Researcher: The surface this antibody Fv covers is a stretch of strands and adjoining loops on a DUF38 domain-containing protein from Caenorhabditis remanei.

The target sequence is: MEYKEVEKAEMRRMMDSDQWKEGKRFEFSGGPQFPVSIDNLAHLDSFRVDMKTLTNADLVMIRDILLKSTNISFGDFYMIHPIRLSDASKVFGSLNSVNSIIVKHPNPMFKFKISIDRRHFYIEKVSC

The starting Fv is: VH: EVQLVESGGGLVQPGGSLRLSCAASGFTFSRSTMSWVRQAPGKGLEWVANIGTYSSSSYYLDSLKGRFTISRDNAKNSLYLQMNSLRAEDTAVYYCAREPPFDPDEKYPWGQGTLVTVSS VL: DIQMTQSPSSLSASVGDRVTITCRASQGIDDDLAWYQQKPGKAPKLLLYAADTLQSGVPSRFSGSGSGTDFTLTISSLQPEDFATYYCQQLYDYPETFGQGTKVEIK

Folding the sequences together gives this model.
């Protein structure tokens, strides 16, 4: 079994557990890249995961997850290959002078702030 | 004032261990990616390891993986390098550095370095 | 791993000369390249990052260009304090490799 297949099998076993289904926080970092689709993070309150990168499809999926989310308060994607800011702008709109942007939510009580560092894509829930 | 100060270098025998420390001040350490870089006497710069904003996102030069461990304590604004099973070729000045982001107005210092000598 | 090759390894120049140092990556690294200056016995000093972005406090005679695989550091009019060793570093992927250095010496 190749390394990626072992990581996927271990992740699937964890995702079948009661701990995962009821989990609020999740961290998958310290070497291996998160081996499954990022939509598996949508039920969590907070997460930190290492990624090879965030593809344009990943960025669209993040946008769609955030528009539906009632629970995410914090997210941190660590990227081994940095994304281009122009790619993020195509999905989320123009970044400000500190490389952040507000993503509006259908619930007017809060919004999401996305902040991009060279290696980090941060998501924070912000009260209105 | 932005500063990085390394400590913990010294003379050690082959097979020994040292722990290097780097104290940071004047910037938001907890939101900064940090690096260790070394320079053997008379040689060029060699990247050793990076650590993201939390200790679990760490990456190493392949030849050092398993012997060296990078870590951080955000509450103490401190970066560490644990070096085990040291060899003569590990003799170098070790620098800690803040990895450059996108913003030219931020300062991205290197420390002044700490010398590690591995010799019988 | 991404190999970084600097050229030349050393050069001799006079004060006032235009100096050009090149750095070639073994694969594309976009603009994720930094340049450093190091004087004997001192820590490296960041000059440029993102290939062409001048760090605050660095004199404007330093400039950078390039993207992809081929990068250039230029010193438009060499000053006495510019005699040093210069390194490039790619920041695109791990390991974040350096070039071997270019020593700039007085002619």

How do they meet?

Modeller: Every complex here is a computed model, and every binding outcome is a prediction drawn from it, not a measurement. Binder residues are marked HC or LC for heavy or light chain, numbered sequentially along each; unmarked residues are the target's. CDR-H2 lies across the strands around Arg48, Asp50 and Tyr78, while CDR-H3 and the LC meet loops bearing His81, Arg84, Arg118 and Arg119.

Researcher: What does HC tyrosine 54 to glutamate do?

Modeller: The predicted effect is strongly negative. HC Tyr54 lies against Arg48 and hydrogen-bonds to it, whereas the variant cannot be placed reliably. Glutamate might suit an arginine, but it removes the ring and probably brings negative charge close to Glu27 and Asp76.

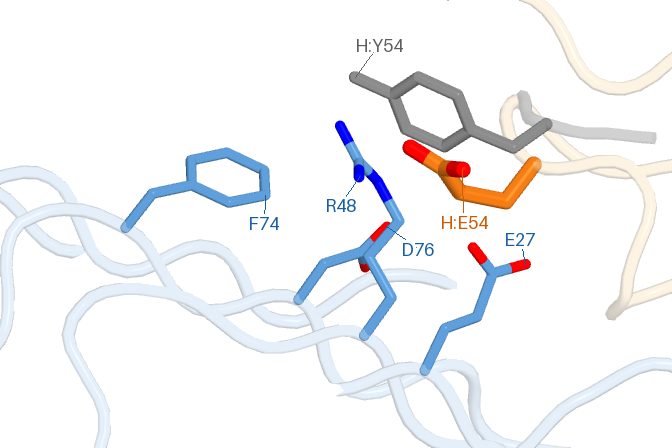
HC tyrosine 54 to glutamate is overlaid on the parent pose near Glu27, Arg48 and Asp76, with the old side chain gray, the new orange and target residues blue. Throughout, dashed lines are the polar contacts of just the one model drawn; only those that persist from model to model count as bonds in the text.

Researcher: What about HC tyrosine 54 to phenylalanine, HC tyrosine 59 to alanine and LC aspartate 93 to arginine together?

Modeller: They are expected to reduce affinity greatly. The original residues touch Arg48, the Asp50/Tyr78/Ile80 patch and His81, respectively. No dependable pose emerges, and the blame cannot be divided.

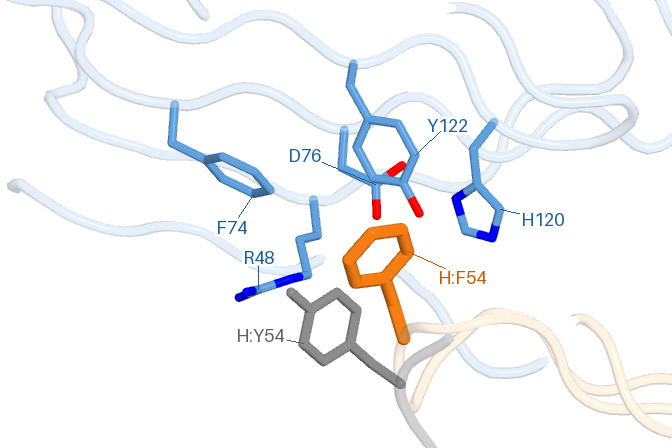
HC tyrosine 54 to phenylalanine is superimposed on the parent pose beside Arg48, Phe74 and Tyr122.

Researcher: And LC tyrosine 94 to histidine, in CDR-L3?

Modeller: The predicted effect is strongly positive. Histidine keeps the hydrogen bond to Tyr78 and the contact with Ile80, though it no longer rests against Arg119. HC Asn50 gains a bond to Tyr78, while HC Phe102 loses Ile116. The smaller ring may fit better, but the contacts hardly explain so large a gain. This variant becomes the parent sequence.

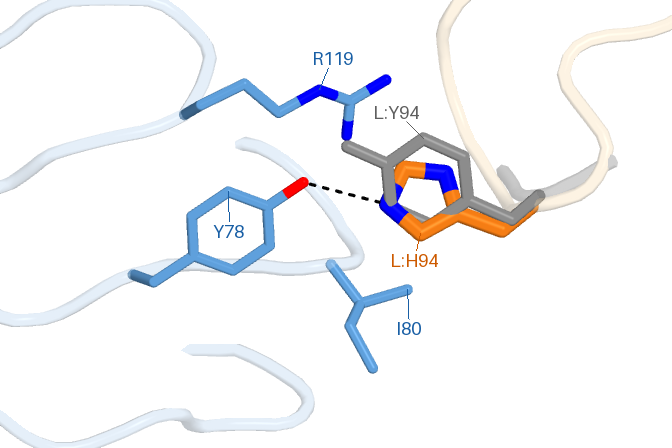
LC tyrosine 94 to histidine appears with Tyr78, Ile80 and Arg119.

Researcher: How does HC tyrosine 59 to aspartate fare?

Modeller: It is expected to reduce affinity sharply. HC Tyr59 hydrogen-bonds to Asp50 and the Gly31 backbone while covering Tyr78 and Ile80. The variant's placement is uncertain, but a short, acidic side chain seems poorly suited to those jobs.

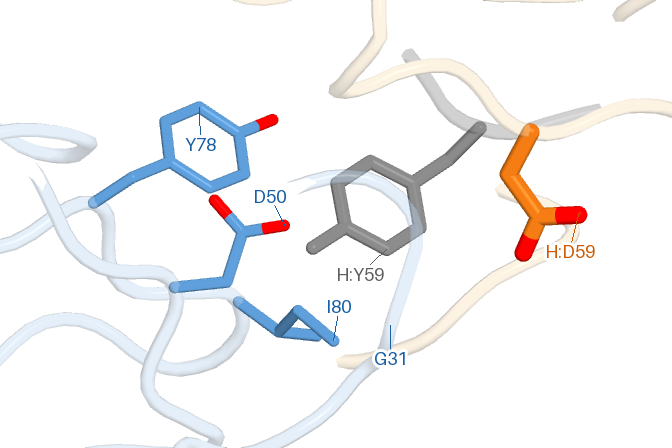
HC tyrosine 59 to aspartate is shown among Gly31, Asp50, Tyr78 and Ile80.

Researcher: And LC glutamate 96 to methionine?

Modeller: The predicted effect is negative and large. A salt bridge from CDR-L3 to Arg119 gives way to a glancing contact, suggesting that this arginine needs a charged partner here.

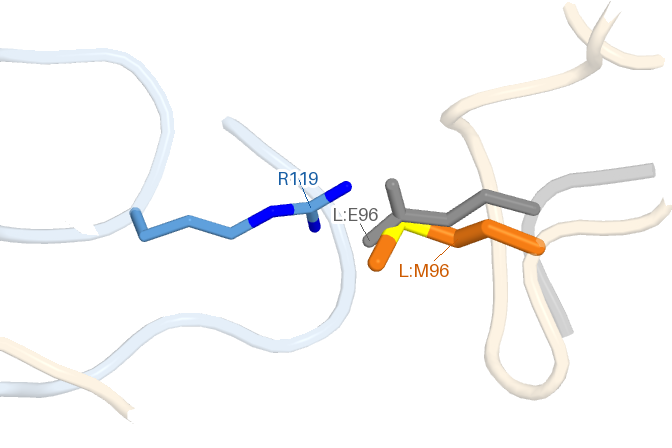
LC glutamate 96 to methionine is drawn beside Arg119.

Researcher: Suppose we combine HC tyrosine 54 to leucine, HC tyrosine 59 to phenylalanine and LC aspartate 32 to serine?

Modeller: That is expected to reduce affinity. HC Leu54 keeps Arg48 but trades Asp76 for Glu27. HC Phe59 retains the ring contacts without the hydrogen bonds, and LC Ser32 gives up the Arg118 salt bridge, merely grazing Pro82. Any of these could contribute.

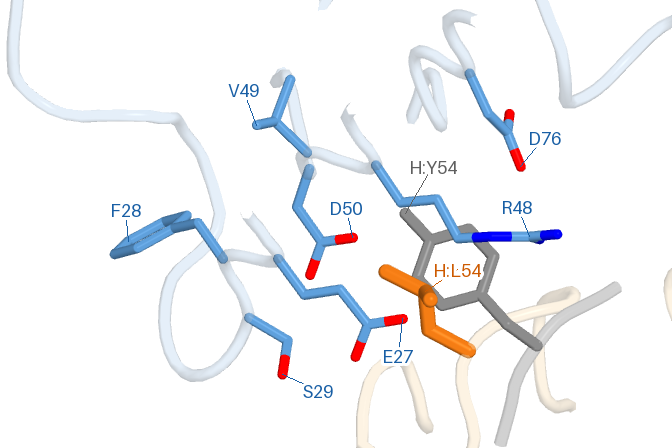
HC tyrosine 54 to leucine appears near Glu27, Arg48 and Asp76.

Researcher: What happens with HC tyrosine 59 to glycine?

Modeller: A strongly negative effect is predicted, with no trustworthy pose. Since glycine adds no charge, losing tyrosine's ring and hydroxyl plausibly underlies the aspartate result too.

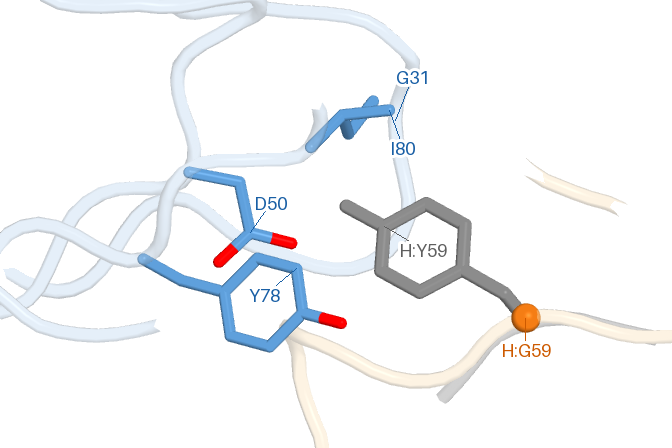
HC tyrosine 59 to glycine is laid onto the parent pose by Asp50, Tyr78 and Ile80.

Researcher: How about HC asparagine 50 to serine, HC tyrosine 54 to phenylalanine and HC serine 57 to tyrosine?

Modeller: This variant is expected to reduce affinity substantially. HC Ser50 loses the Tyr78 bond, and HC Phe54 keeps Arg48 but not Asp76. HC Tyr57 touches more of the target than serine, yet forfeits its hydrogen bond to Asp50, while HC Tyr59 leaves Ile80. Crowding is possible, though no substitution is isolated.

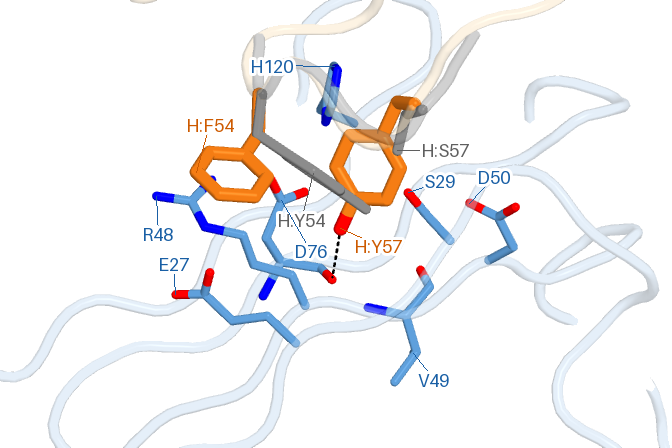
HC serine 57 to tyrosine and HC tyrosine 54 to phenylalanine are shown with Arg48, Asp50, Asp76 and His120.

Researcher: And HC threonine 53 to alanine?

Modeller: The predicted effect is negative. The backbone bond and packing with His120 survive, but the hydrogen bond to Tyr122 goes. HC Ser56 also loses its bonds to Glu27, Ser29 and Gly30, so a side chain larger than alanine may help seat CDR-H2.

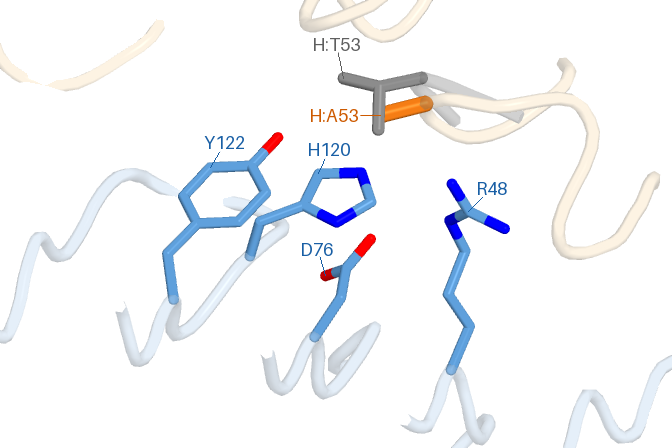
HC threonine 53 to alanine is drawn near His120 and Tyr122.

Researcher: What of HC threonine 33 to asparagine, in CDR-H1?

Modeller: It is expected to reduce affinity. Asparagine preserves the Arg119 contact and adds a hydrogen bond to His120, so the contacts leave this result unexplained.

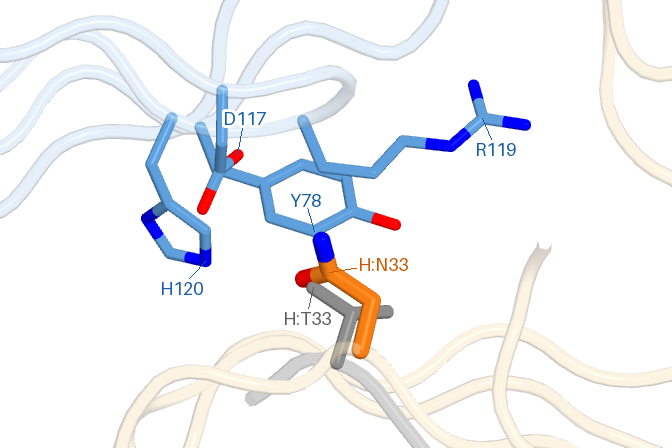
HC threonine 33 to asparagine appears beside Arg119 and His120.

Researcher: And LC aspartate 30 to tyrosine, in CDR-L1?

Modeller: Here the predicted effect is positive. In the parent, aspartate only brushes Arg84. Tyrosine lies against it, and LC Asp31 and LC Asp32 both gain salt bridges to it. The ring may hold the arginine within reach of those acids. This variant is now the parent sequence.

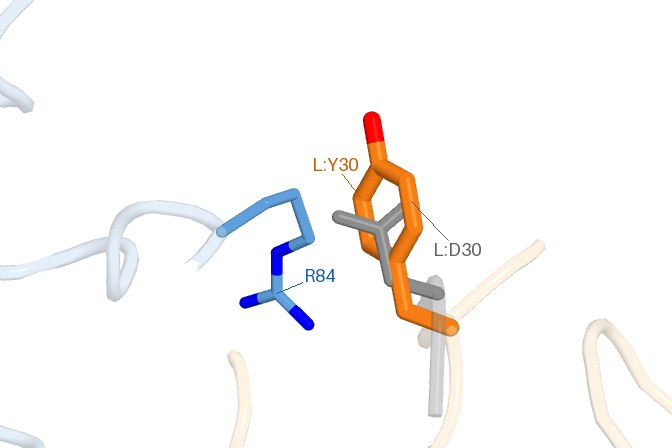
LC aspartate 30 to tyrosine is shown with Arg84.

Researcher: What follows from HC tyrosine 54 to glycine, HC glutamate 99 to arginine and LC tyrosine 92 to aspartate?

Modeller: They are expected to reduce affinity severely, and no reliable complex emerges. In the parent, HC Tyr54 touches Glu27 and Arg48, HC Glu99 pairs with Arg119, and LC Tyr92 covers His81 and Pro82. Placing arginine opposite Arg119 is probably repulsive, but the lost rings may matter as much.

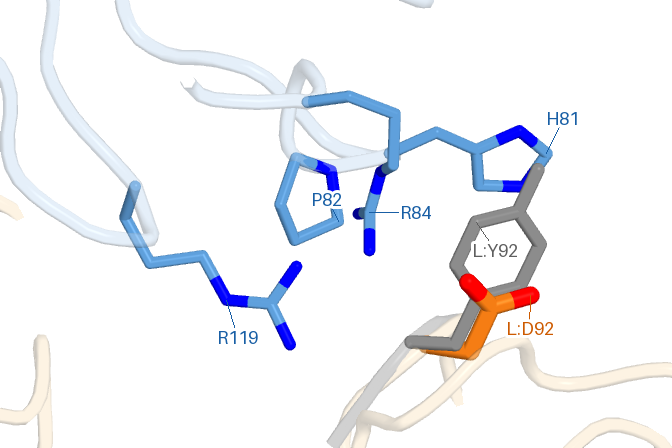
LC tyrosine 92 to aspartate is overlaid on the parent pose near His81, Pro82 and Arg119.

Researcher: And LC aspartate 32 to tyrosine?

Modeller: The predicted effect is negative. Salt bridges to Arg84 and Arg118 are exchanged for packing against Pro82 and a hydrogen bond to its backbone. HC Glu99 and LC Glu96 pick up Arg118, apparently without making up the loss.

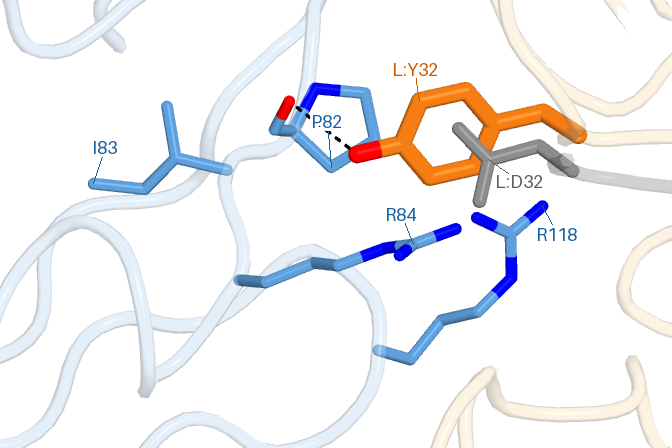
LC aspartate 32 to tyrosine appears among Pro82, Arg84 and Arg118.

Researcher: What does LC leucine 91 to isoleucine do?

Modeller: The predicted effect is roughly neutral. Both residues lean on Arg118 and bond to Arg119 through their own backbone, so either shape seems acceptable. HC Phe102 regains Ile116 without evident benefit, and the parent sequence stays.

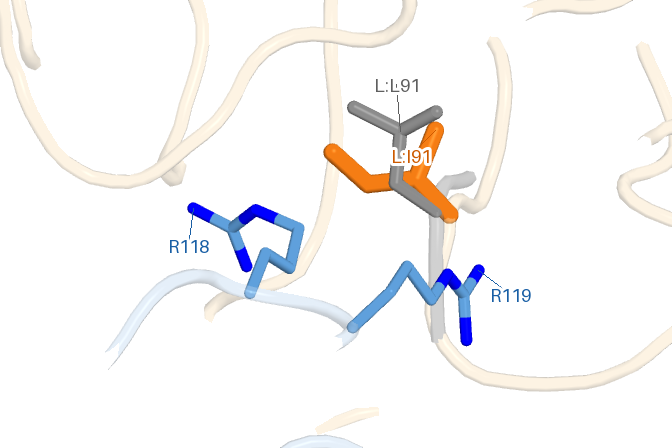
LC leucine 91 to isoleucine is drawn with Arg118 and Arg119.

Researcher: How about HC threonine 53 to tyrosine, HC tyrosine 54 to phenylalanine and HC serine 58 to threonine?

Modeller: Together they are expected to enhance affinity. HC Tyr53 loses threonine's bond to Asp76 but keeps His120 and adds packing against Tyr122. HC Phe54 leaves Glu27 and nestles among Arg48, Phe74, Asp76 and Tyr122. HC position 58 makes no lasting contact either way, and HC Asn50 loses its Tyr78 bond. Broader aromatic packing may explain the gain, but the credit belongs to the set, which is carried forward.

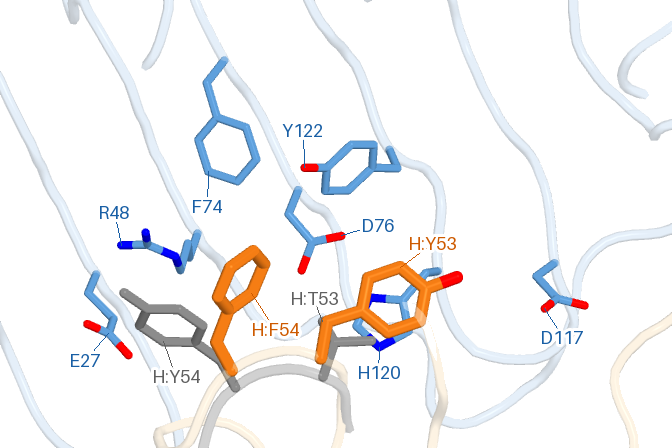
HC tyrosine 54 to phenylalanine and HC threonine 53 to tyrosine are shown with Arg48, Phe74, His120 and Tyr122.

Researcher: Which design is best overall?

Modeller: That variant, which combines HC Tyr53, HC Phe54, HC Thr58, LC Tyr30 and LC His94. Its interface is confidently modelled, and its predicted improvement over the start is large.

Its sequence is: VH: EVQLVESGGGLVQPGGSLRLSCAASGFTFSRSTMSWVRQAPGKGLEWVANIGYFSSSTYYLDSLKGRFTISRDNAKNSLYLQMNSLRAEDTAVYYCAREPPFDPDEKYPWGQGTLVTVSS VL: DIQMTQSPSSLSASVGDRVTITCRASQGIYDDLAWYQQKPGKAPKLLLYAADTLQSGVPSRFSGSGSGTDFTLTISSLQPEDFATYYCQQLYDHPETFGQGTKVEIK

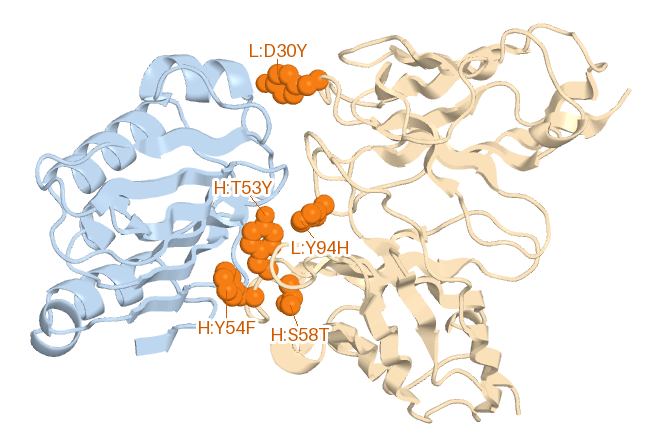
The whole final complex shows the target pale blue, the binder pale orange and side chains differing from the start as orange spheres.

Researcher: So what does this target want from a binder?

Modeller: The predictions favor acids facing the loop arginines: LC Glu96 and probably HC Glu99 for Arg119, and LC Asp32 for Arg84 and Arg118, with LC Tyr30 alongside Arg84. Around Tyr78 and Ile80, they favor rings that also hydrogen-bond, namely HC Tyr59 and LC His94. Aromatics at HC 53 and 54 and a small polar residue at HC 57 look suitable, though that rests mainly on combined substitutions. They disfavor removing those acids, replacing the rings at HC 54 or 59 with acidic or tiny residues, and putting alanine at HC 53 or asparagine at HC 33.